The starting design was a 125-residue nanobody set against a polymerase nucleotidyl transferase domain-containing protein from the Terrabacteria group. All structures and effects on binding were computed, not measured. Residues are numbered sequentially along each chain, not by an antibody scheme.

Target sequence: MAKIQNMKRDEAIAILTTYHESLKGFGVKSLFIFGSVARNEARLDSDVDLLVEFDKPVGLFTFIRLQRYLESILGCSVDLGTPDSVKSYLQDSVFKDVIRAI

Starting nanobody: QVQLQESGGGLVQAGGSLRLSCAASGRNISDFIMGWYRQAPGKEREFVATIFIGGRTNPADSVKGRFTISRDNAKNTVYLQMNSLKPEDTAVYYCAARAPFGPGPYTDQRAYDYWGQGTQVTVSS

Here is the predicted structure of the unmutated complex.
Amino acid sequence: MAKIQNMKRDEAIAILTTYHESLKGFGVKSLFIFGSVARNEARLDSDVDLLVEFDKPVGLFTFIRLQRYLESILGCSVDLGTPDSVKSYLQDSVFKDVIRAI
Amino acid sequence: QVQLQESGGGLVQAGGSLRLSCAASGRNISDFIMGWYRQAPGKEREFVATIFIGGRTNPADSVKGRFTISRDNAKNTVYLQMNSLKPEDTAVYYCAARAPFGPGPYTDQRAYDYWGQGTQVTVSS
Repeated sequence: MAKIQNMKRDEAIAILTTYHESLKGFGVKSLFIFGSVARNEARLDSDVDLLVEFDKPVGLFTFIRLQRYLESILGCSVDLGTPDSVKSYLQDSVFKDVIRAI
Repeated sequence: QVQLQESGGGLVQAGGSLRLSCAASGRNISDFIMGWYRQAPGKEREFVATIFIGGRTNPADSVKGRFTISRDNAKNTVYLQMNSLKPEDTAVYYCAARAPFGPGPYTDQRAYDYWGQGTQVTVSS
């Protein structure tokens, strides 16, 4: 019986891998997990922190649609960014834990 | 267009179980967030459970541990397994589908584009 649980790293990776072809349709080249999910420390209210690289630049509309799609397949809130959007004072903490999911 | 048809409702004694089915046609439910809602006489329609595209579920607090939503994408069907039924569960149960896009909470019935006709569940004491 499935219940809402803390998002586990391997569960997130499995879902993202399953929907890899759909994510390619948004132009996704690579997708990385970081933060509490990557450390297996997520709580019920935790976002799944993701960094995306695109094959080609995308507009804001596509970016927001991708974020909502990721939320719909993962069943929880997603904080989606790009590697170059990580503020300099956060780079060490973000990239310390980063794991490639796609 | 998605067409949804619920079945499996009926009369059951308190403590009993029912399994509702929601058969979909027109489009594959694998592309939708699916949900169950219910409406008791004289009350507003209320959230029962949601299943997300990747398989995670979110039951309402009032049915946690008793009701389980599931889906079978190959049969294009969503289920609601209802155990330990109470008279308070008496209602018309509706299956609903929404696209993965758009703002707002995933429990918000206003975001659901497609609805079934409903199936009556009556729990006697």

The nanobody gripped mainly through two loops. In CDR2, F52, I53 and G54 lay against target Y19 and the helix end around S72, I73 and G75, while binder R56 formed a salt bridge with target E11. In CDR3, P100 rested on target Y69, and F101 on target F26 and R65. From CDR1, I33 touched target S72. Each mutant was compared with its parent, the best design up to that point.

The first mutant, T57Y in CDR2, was expected to enhance affinity. Threonine had only grazed target K3 and I4. Tyrosine lay against target A2 and K3, and its backbone hydrogen-bonded to those of A2 and I4. Binder R56 also gained a hydrogen bond to the backbone of target L74. The ring may have steadied the target's N-terminal segment so that the main chains could pair. This mutant became the parent.

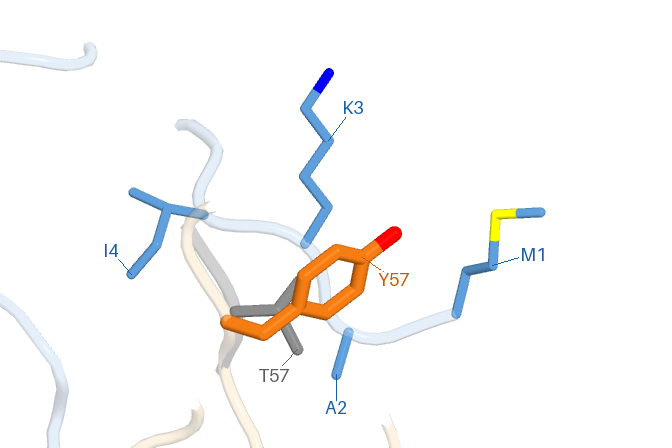
T57Y beside target M1, A2, K3 and I4, with the old side chain gray, the new one orange and target residues blue. Only one of the repeated predictions is pictured each time, with dashes for its possible hydrogen bonds; the text follows the consensus of the predictions, so the two can differ.

Together, I33V in CDR1 and G54A in CDR2 were predicted to be advantageous. Valine kept the contact with target S72. Position 54 traded a backbone hydrogen bond with target I73 for packing against I15 and Y19, a nonpolar patch suited to a methyl group. Around target R68, a backbone hydrogen bond from binder F101 replaced those from G102 and G104, and the like charge of binder R98 was no longer close. Neither swap could be credited alone, and both were kept.

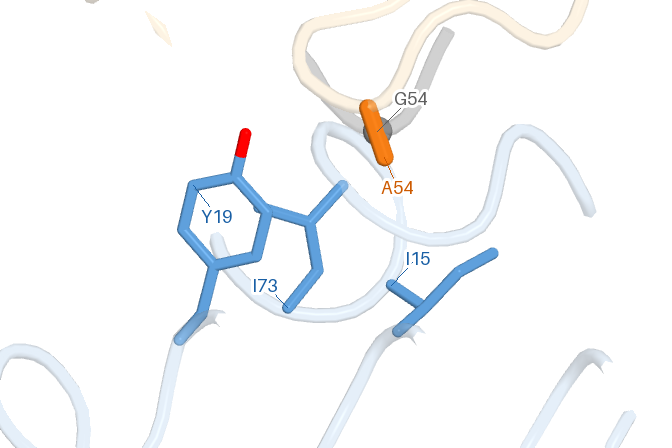
G54A with target I15, Y19 and I73.

Combining V33Y with Y57R was expected to reduce affinity sharply. The parent's valine had touched target S72 and its tyrosine target A2, but the mutant could not be placed reliably. Crowding at S72 and a positive charge near target K3 were both possible causes.

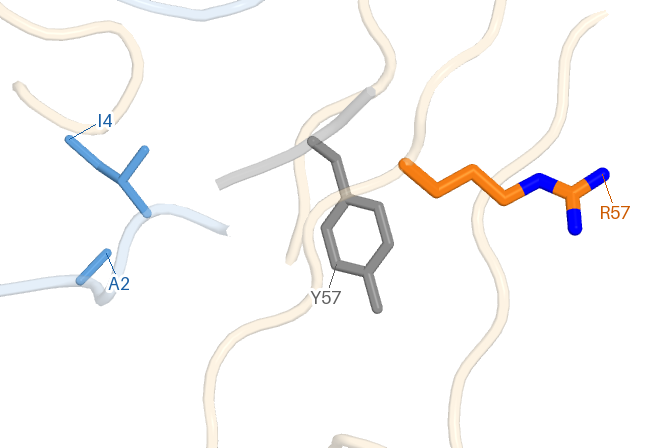
Y57R near target A2 and I4.

At the same positions, V33A with Y57F was predicted to be severely damaging. No dependable binding geometry emerged. Alanine offered less surface to target S72, and phenylalanine lacked the hydroxyl of the tyrosine beside target A2, but their effects could not be separated.

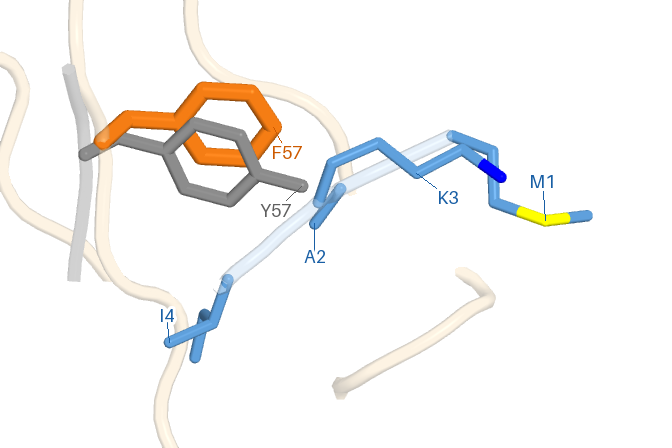
Y57F alongside target M1 through I4.

The CDR2 swap I53A was expected to reduce affinity greatly. Isoleucine had nestled against target Y19, S72 and I73, with its backbone hydrogen-bonded to Y19 and S72. With alanine, the nanobody's position became uncertain, suggesting that the branched hydrophobic side chain had anchored the loop.

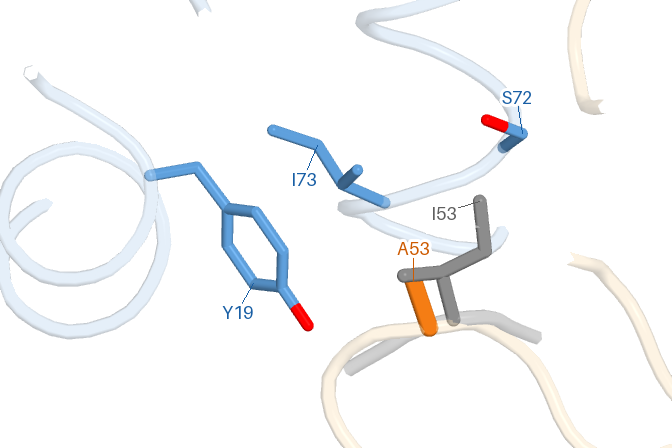
I53A with target Y19, S72 and I73.

Next door, A54F was predicted to be highly damaging. Alanine had fitted against target I15 and Y19, whereas phenylalanine yielded no trustworthy complex. The space probably admitted a methyl group but not a ring.

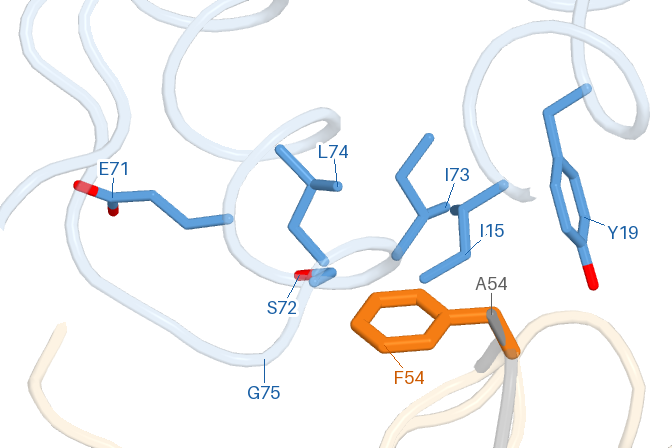
A54F laid onto the parent's pose, among target I15, Y19 and E71 through G75.

A mutant carrying V33Y and the CDR3 swap P100L was expected to lose much of its affinity. Valine had met target S72, while proline had rested on target Y69 and hydrogen-bonded through its backbone to S72. The new contacts could not be established. Leucine may have loosened a loop that proline held rigid, though the bulk of binder Y33 was again a suspect.

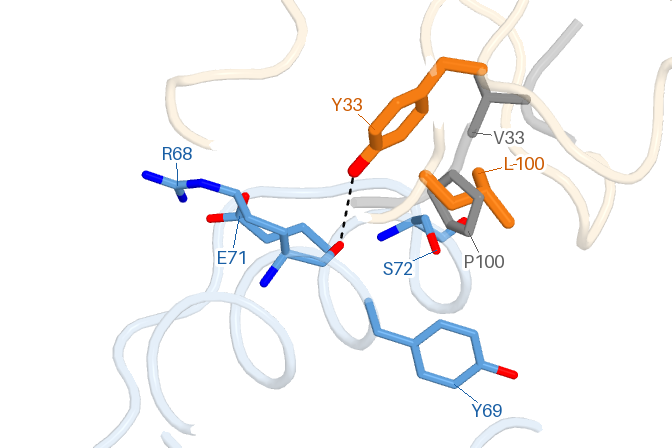
P100L and V33Y with target R68, Y69, E71 and S72.

On its own, Y57N was predicted to be damaging. In this parent the tyrosine leaned on target A2, whereas asparagine merely brushed K3 and I4, as threonine had. A small polar side chain apparently offered this segment too little surface. The parent still carried only T57Y, I33V and G54A.

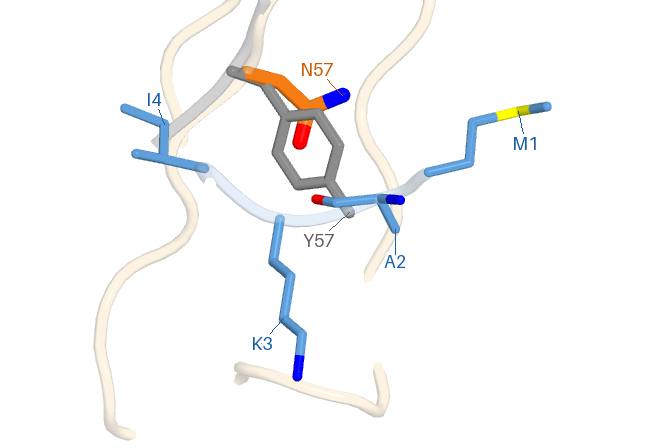
Y57N next to target M1 through I4.

In CDR3, G102S was expected to enhance affinity, and it was carried forward. Glycine and serine both made only glancing contact with target R68, so the contacts did not explain the gain. Serine restricts a backbone more than glycine does and may have steadied the loop.

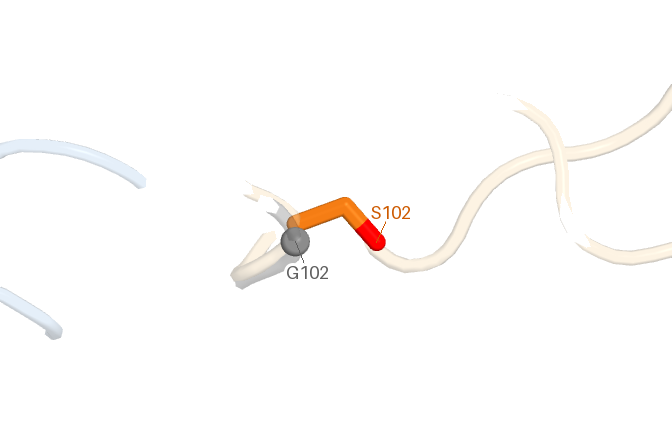
G102S, with no target residue near enough to draw.

Pairing Y57H with S102T was predicted to be damaging. Tyrosine had packed against target A2 and K3 and paired its backbone with that of I4, but histidine held no lasting contact. Threonine lost serine's faint touch on target R68. Binder A54 gained contact with target I73, evidently without making up the difference. The loss at position 57 looked the likelier cause, although it was not isolated.

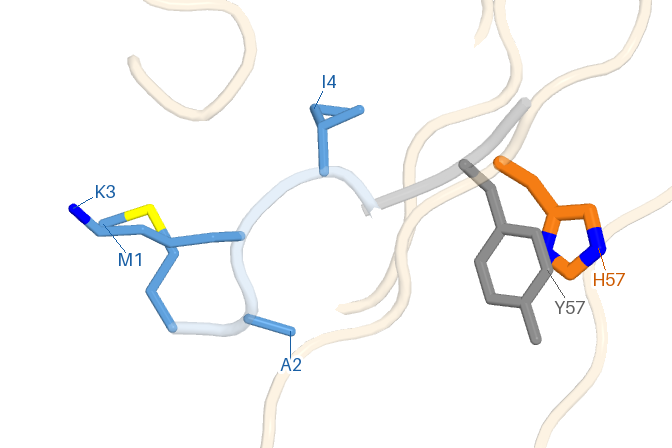
Y57H with target M1 through I4.

The CDR1 swap F32Y was predicted to be tolerated, with essentially no change. Neither ring engaged the target consistently, which probably left the added hydroxyl with little to do. The parent kept F32.

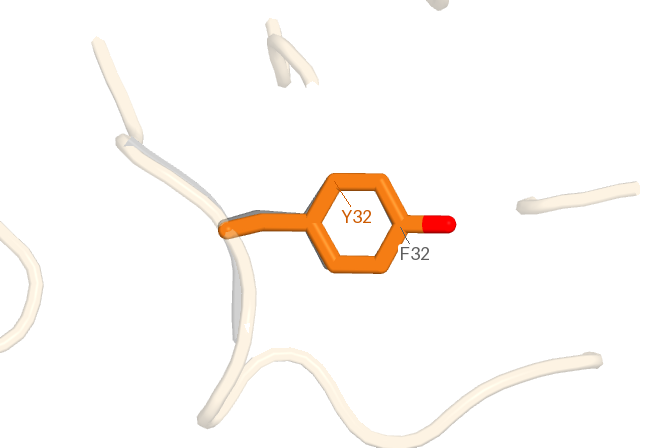
F32Y, with no target residue within drawing range.

A99S, in CDR3, was predicted to be advantageous and joined the parent. Neither alanine nor serine made steady contact with the target, leaving the gain unexplained. An indirect effect on neighbouring binder residues P100 and F101 was one possibility.

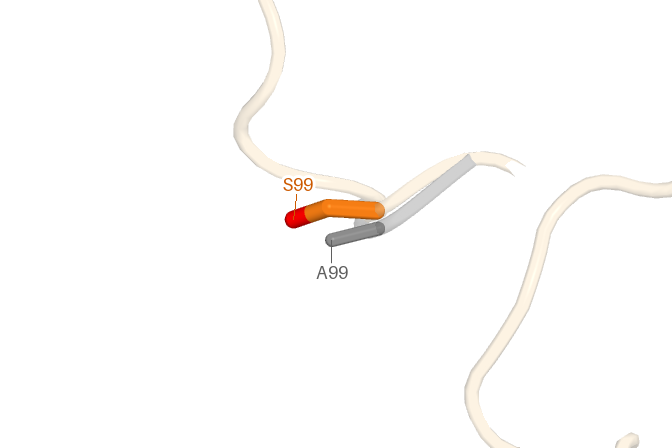
A99S, with no target residue close enough to appear.

Farther along CDR3, Y106R was expected to reduce affinity steeply. Tyrosine, hydrogen-bonded to target E71 in the starting design, was bonded to S72 in this parent. Arginine instead lay against target G75 and hydrogen-bonded to its backbone, and the nanobody shifted on the target. Those new contacts seemed to come at the cost of the overall fit.

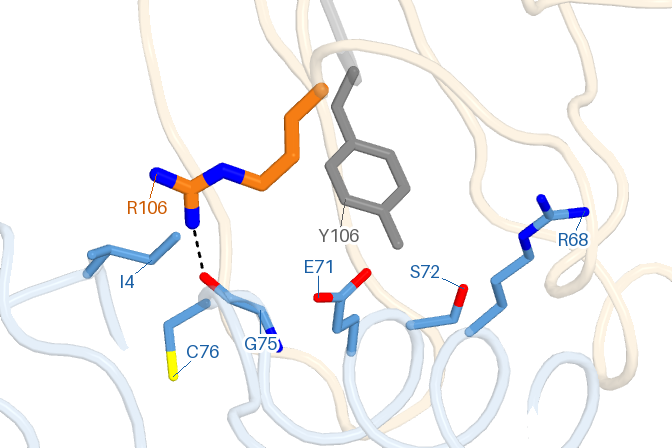
Y106R among target I4, R68, E71, S72, G75 and C76.

P100Y was predicted to be strongly damaging. Tyrosine kept proline's contacts with target Y69 and S72, reached F26, R65 and R68, and hydrogen-bonded to R65. However, binder F101 lost its hold on target F26 and Y69, and binder P103 came away from target R68. The new ring appeared to compete for the surface F101 had occupied, so one residue gained contacts at its neighbours' expense.

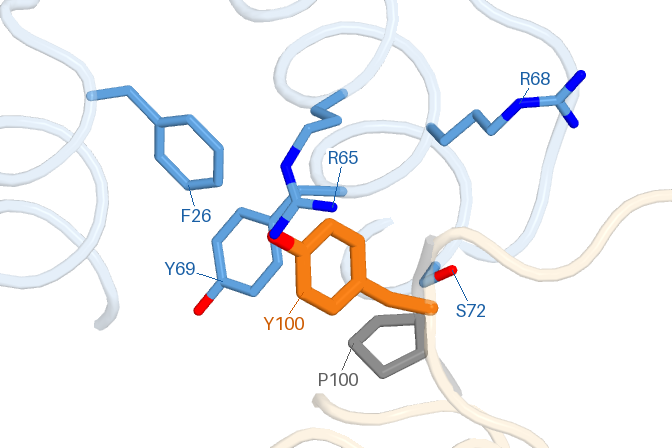
P100Y with target F26, R65, R68, Y69 and S72.

Making A54I and F101Y together was expected to reduce affinity drastically. In the parent, alanine met target I15 and Y19, and phenylalanine covered target F26, R65 and Y69. The mutant had no reliable placement from which to read contacts. Crowding at position 54 would agree with the A54F result, but a contribution from F101Y could not be excluded.

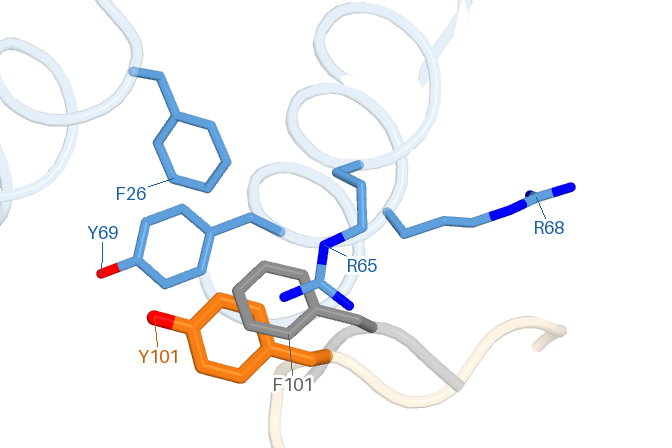
F101Y near target F26, R65, R68 and Y69.

The CDR3 pair F101D and Y106Q was predicted to be damaging. Aspartate formed a salt bridge with target R65 but gave up the ring's contacts with F26 and Y69 and the backbone hydrogen bond to R68. Glutamine only skimmed target R68, E71 and S72, losing tyrosine's hydrogen bond. CDR2 changed too: Y57 gained packing against target I4 as F52 lost it, I53 lost its hydrogen bond to target Y19, and R56 its packing against target E11. Charge pairing apparently could not repay these losses.

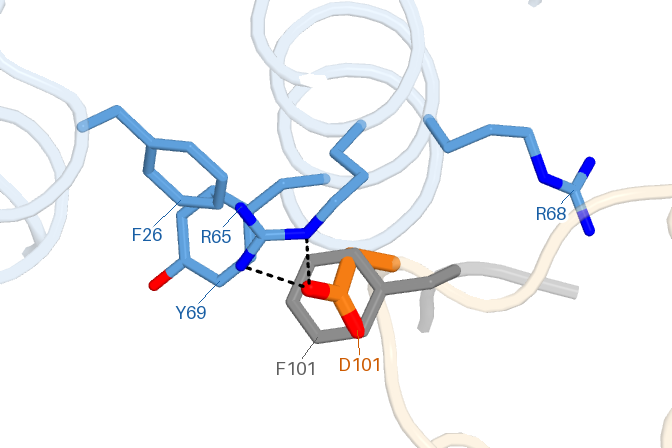
F101D facing target F26, R65, R68 and Y69.

Y57T combined with F101Y was expected to reduce affinity. Tyrosine at position 101 reproduced phenylalanine's contacts. Threonine still touched target A2 but lost K3 and the backbone pairing with A2 and I4, while binder F52 parted from target I4. That pointed toward position 57, in agreement with the first mutant, and the parent was retained.

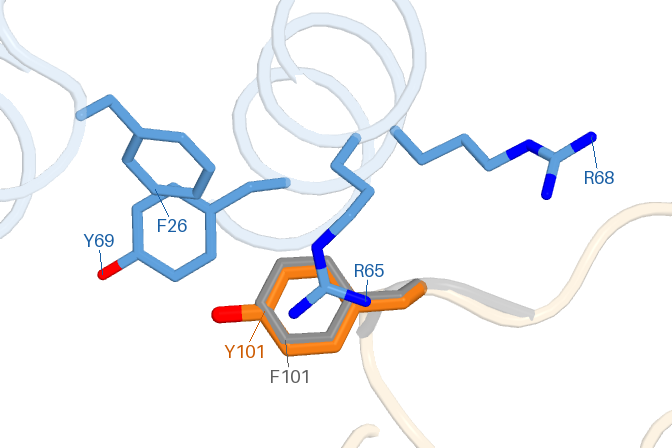
F101Y against target F26, R65, R68 and Y69.

The best design overall carried I33V, G54A, T57Y, A99S and G102S. Its interface was modelled with confidence, and its predicted binding was far better than that of the start.

Final nanobody: QVQLQESGGGLVQAGGSLRLSCAASGRNISDFVMGWYRQAPGKEREFVATIFIAGRYNPADSVKGRFTISRDNAKNTVYLQMNSLKPEDTAVYYCAARSPFSPGPYTDQRAYDYWGQGTQVTVSS

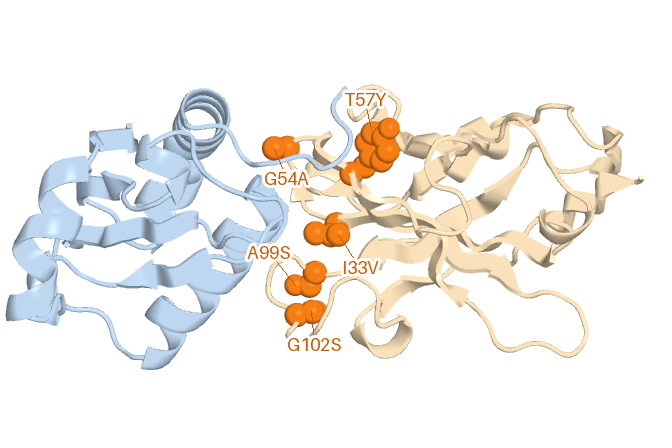
The final complex, with the target pale blue, the binder pale orange and side chains that differ from the start as orange spheres.

For this target, the predictions favored an interface carried by CDR2 and CDR3. In CDR2, they favored a branched hydrophobic I53 against target Y19, S72 and I73, a small A54 against target I15 and Y19, and tyrosine at 57 along the target's N-terminus. Binder F52 and R56 added packing and a salt bridge, though neither was varied. In CDR3, they favored a compact proline at 100, an aromatic ring at 101 over target F26, R65 and Y69, and tyrosine at 106 near target S72. Serines at binder positions 99 and 102 helped without clear contacts, and valine at 33 was assessed only alongside other swaps. The predictions argued against trimming binder I53, adding a ring at 54 or 100, putting small polar residues at 57, and exchanging the aromatic residues of CDR3 at the interface for charged ones.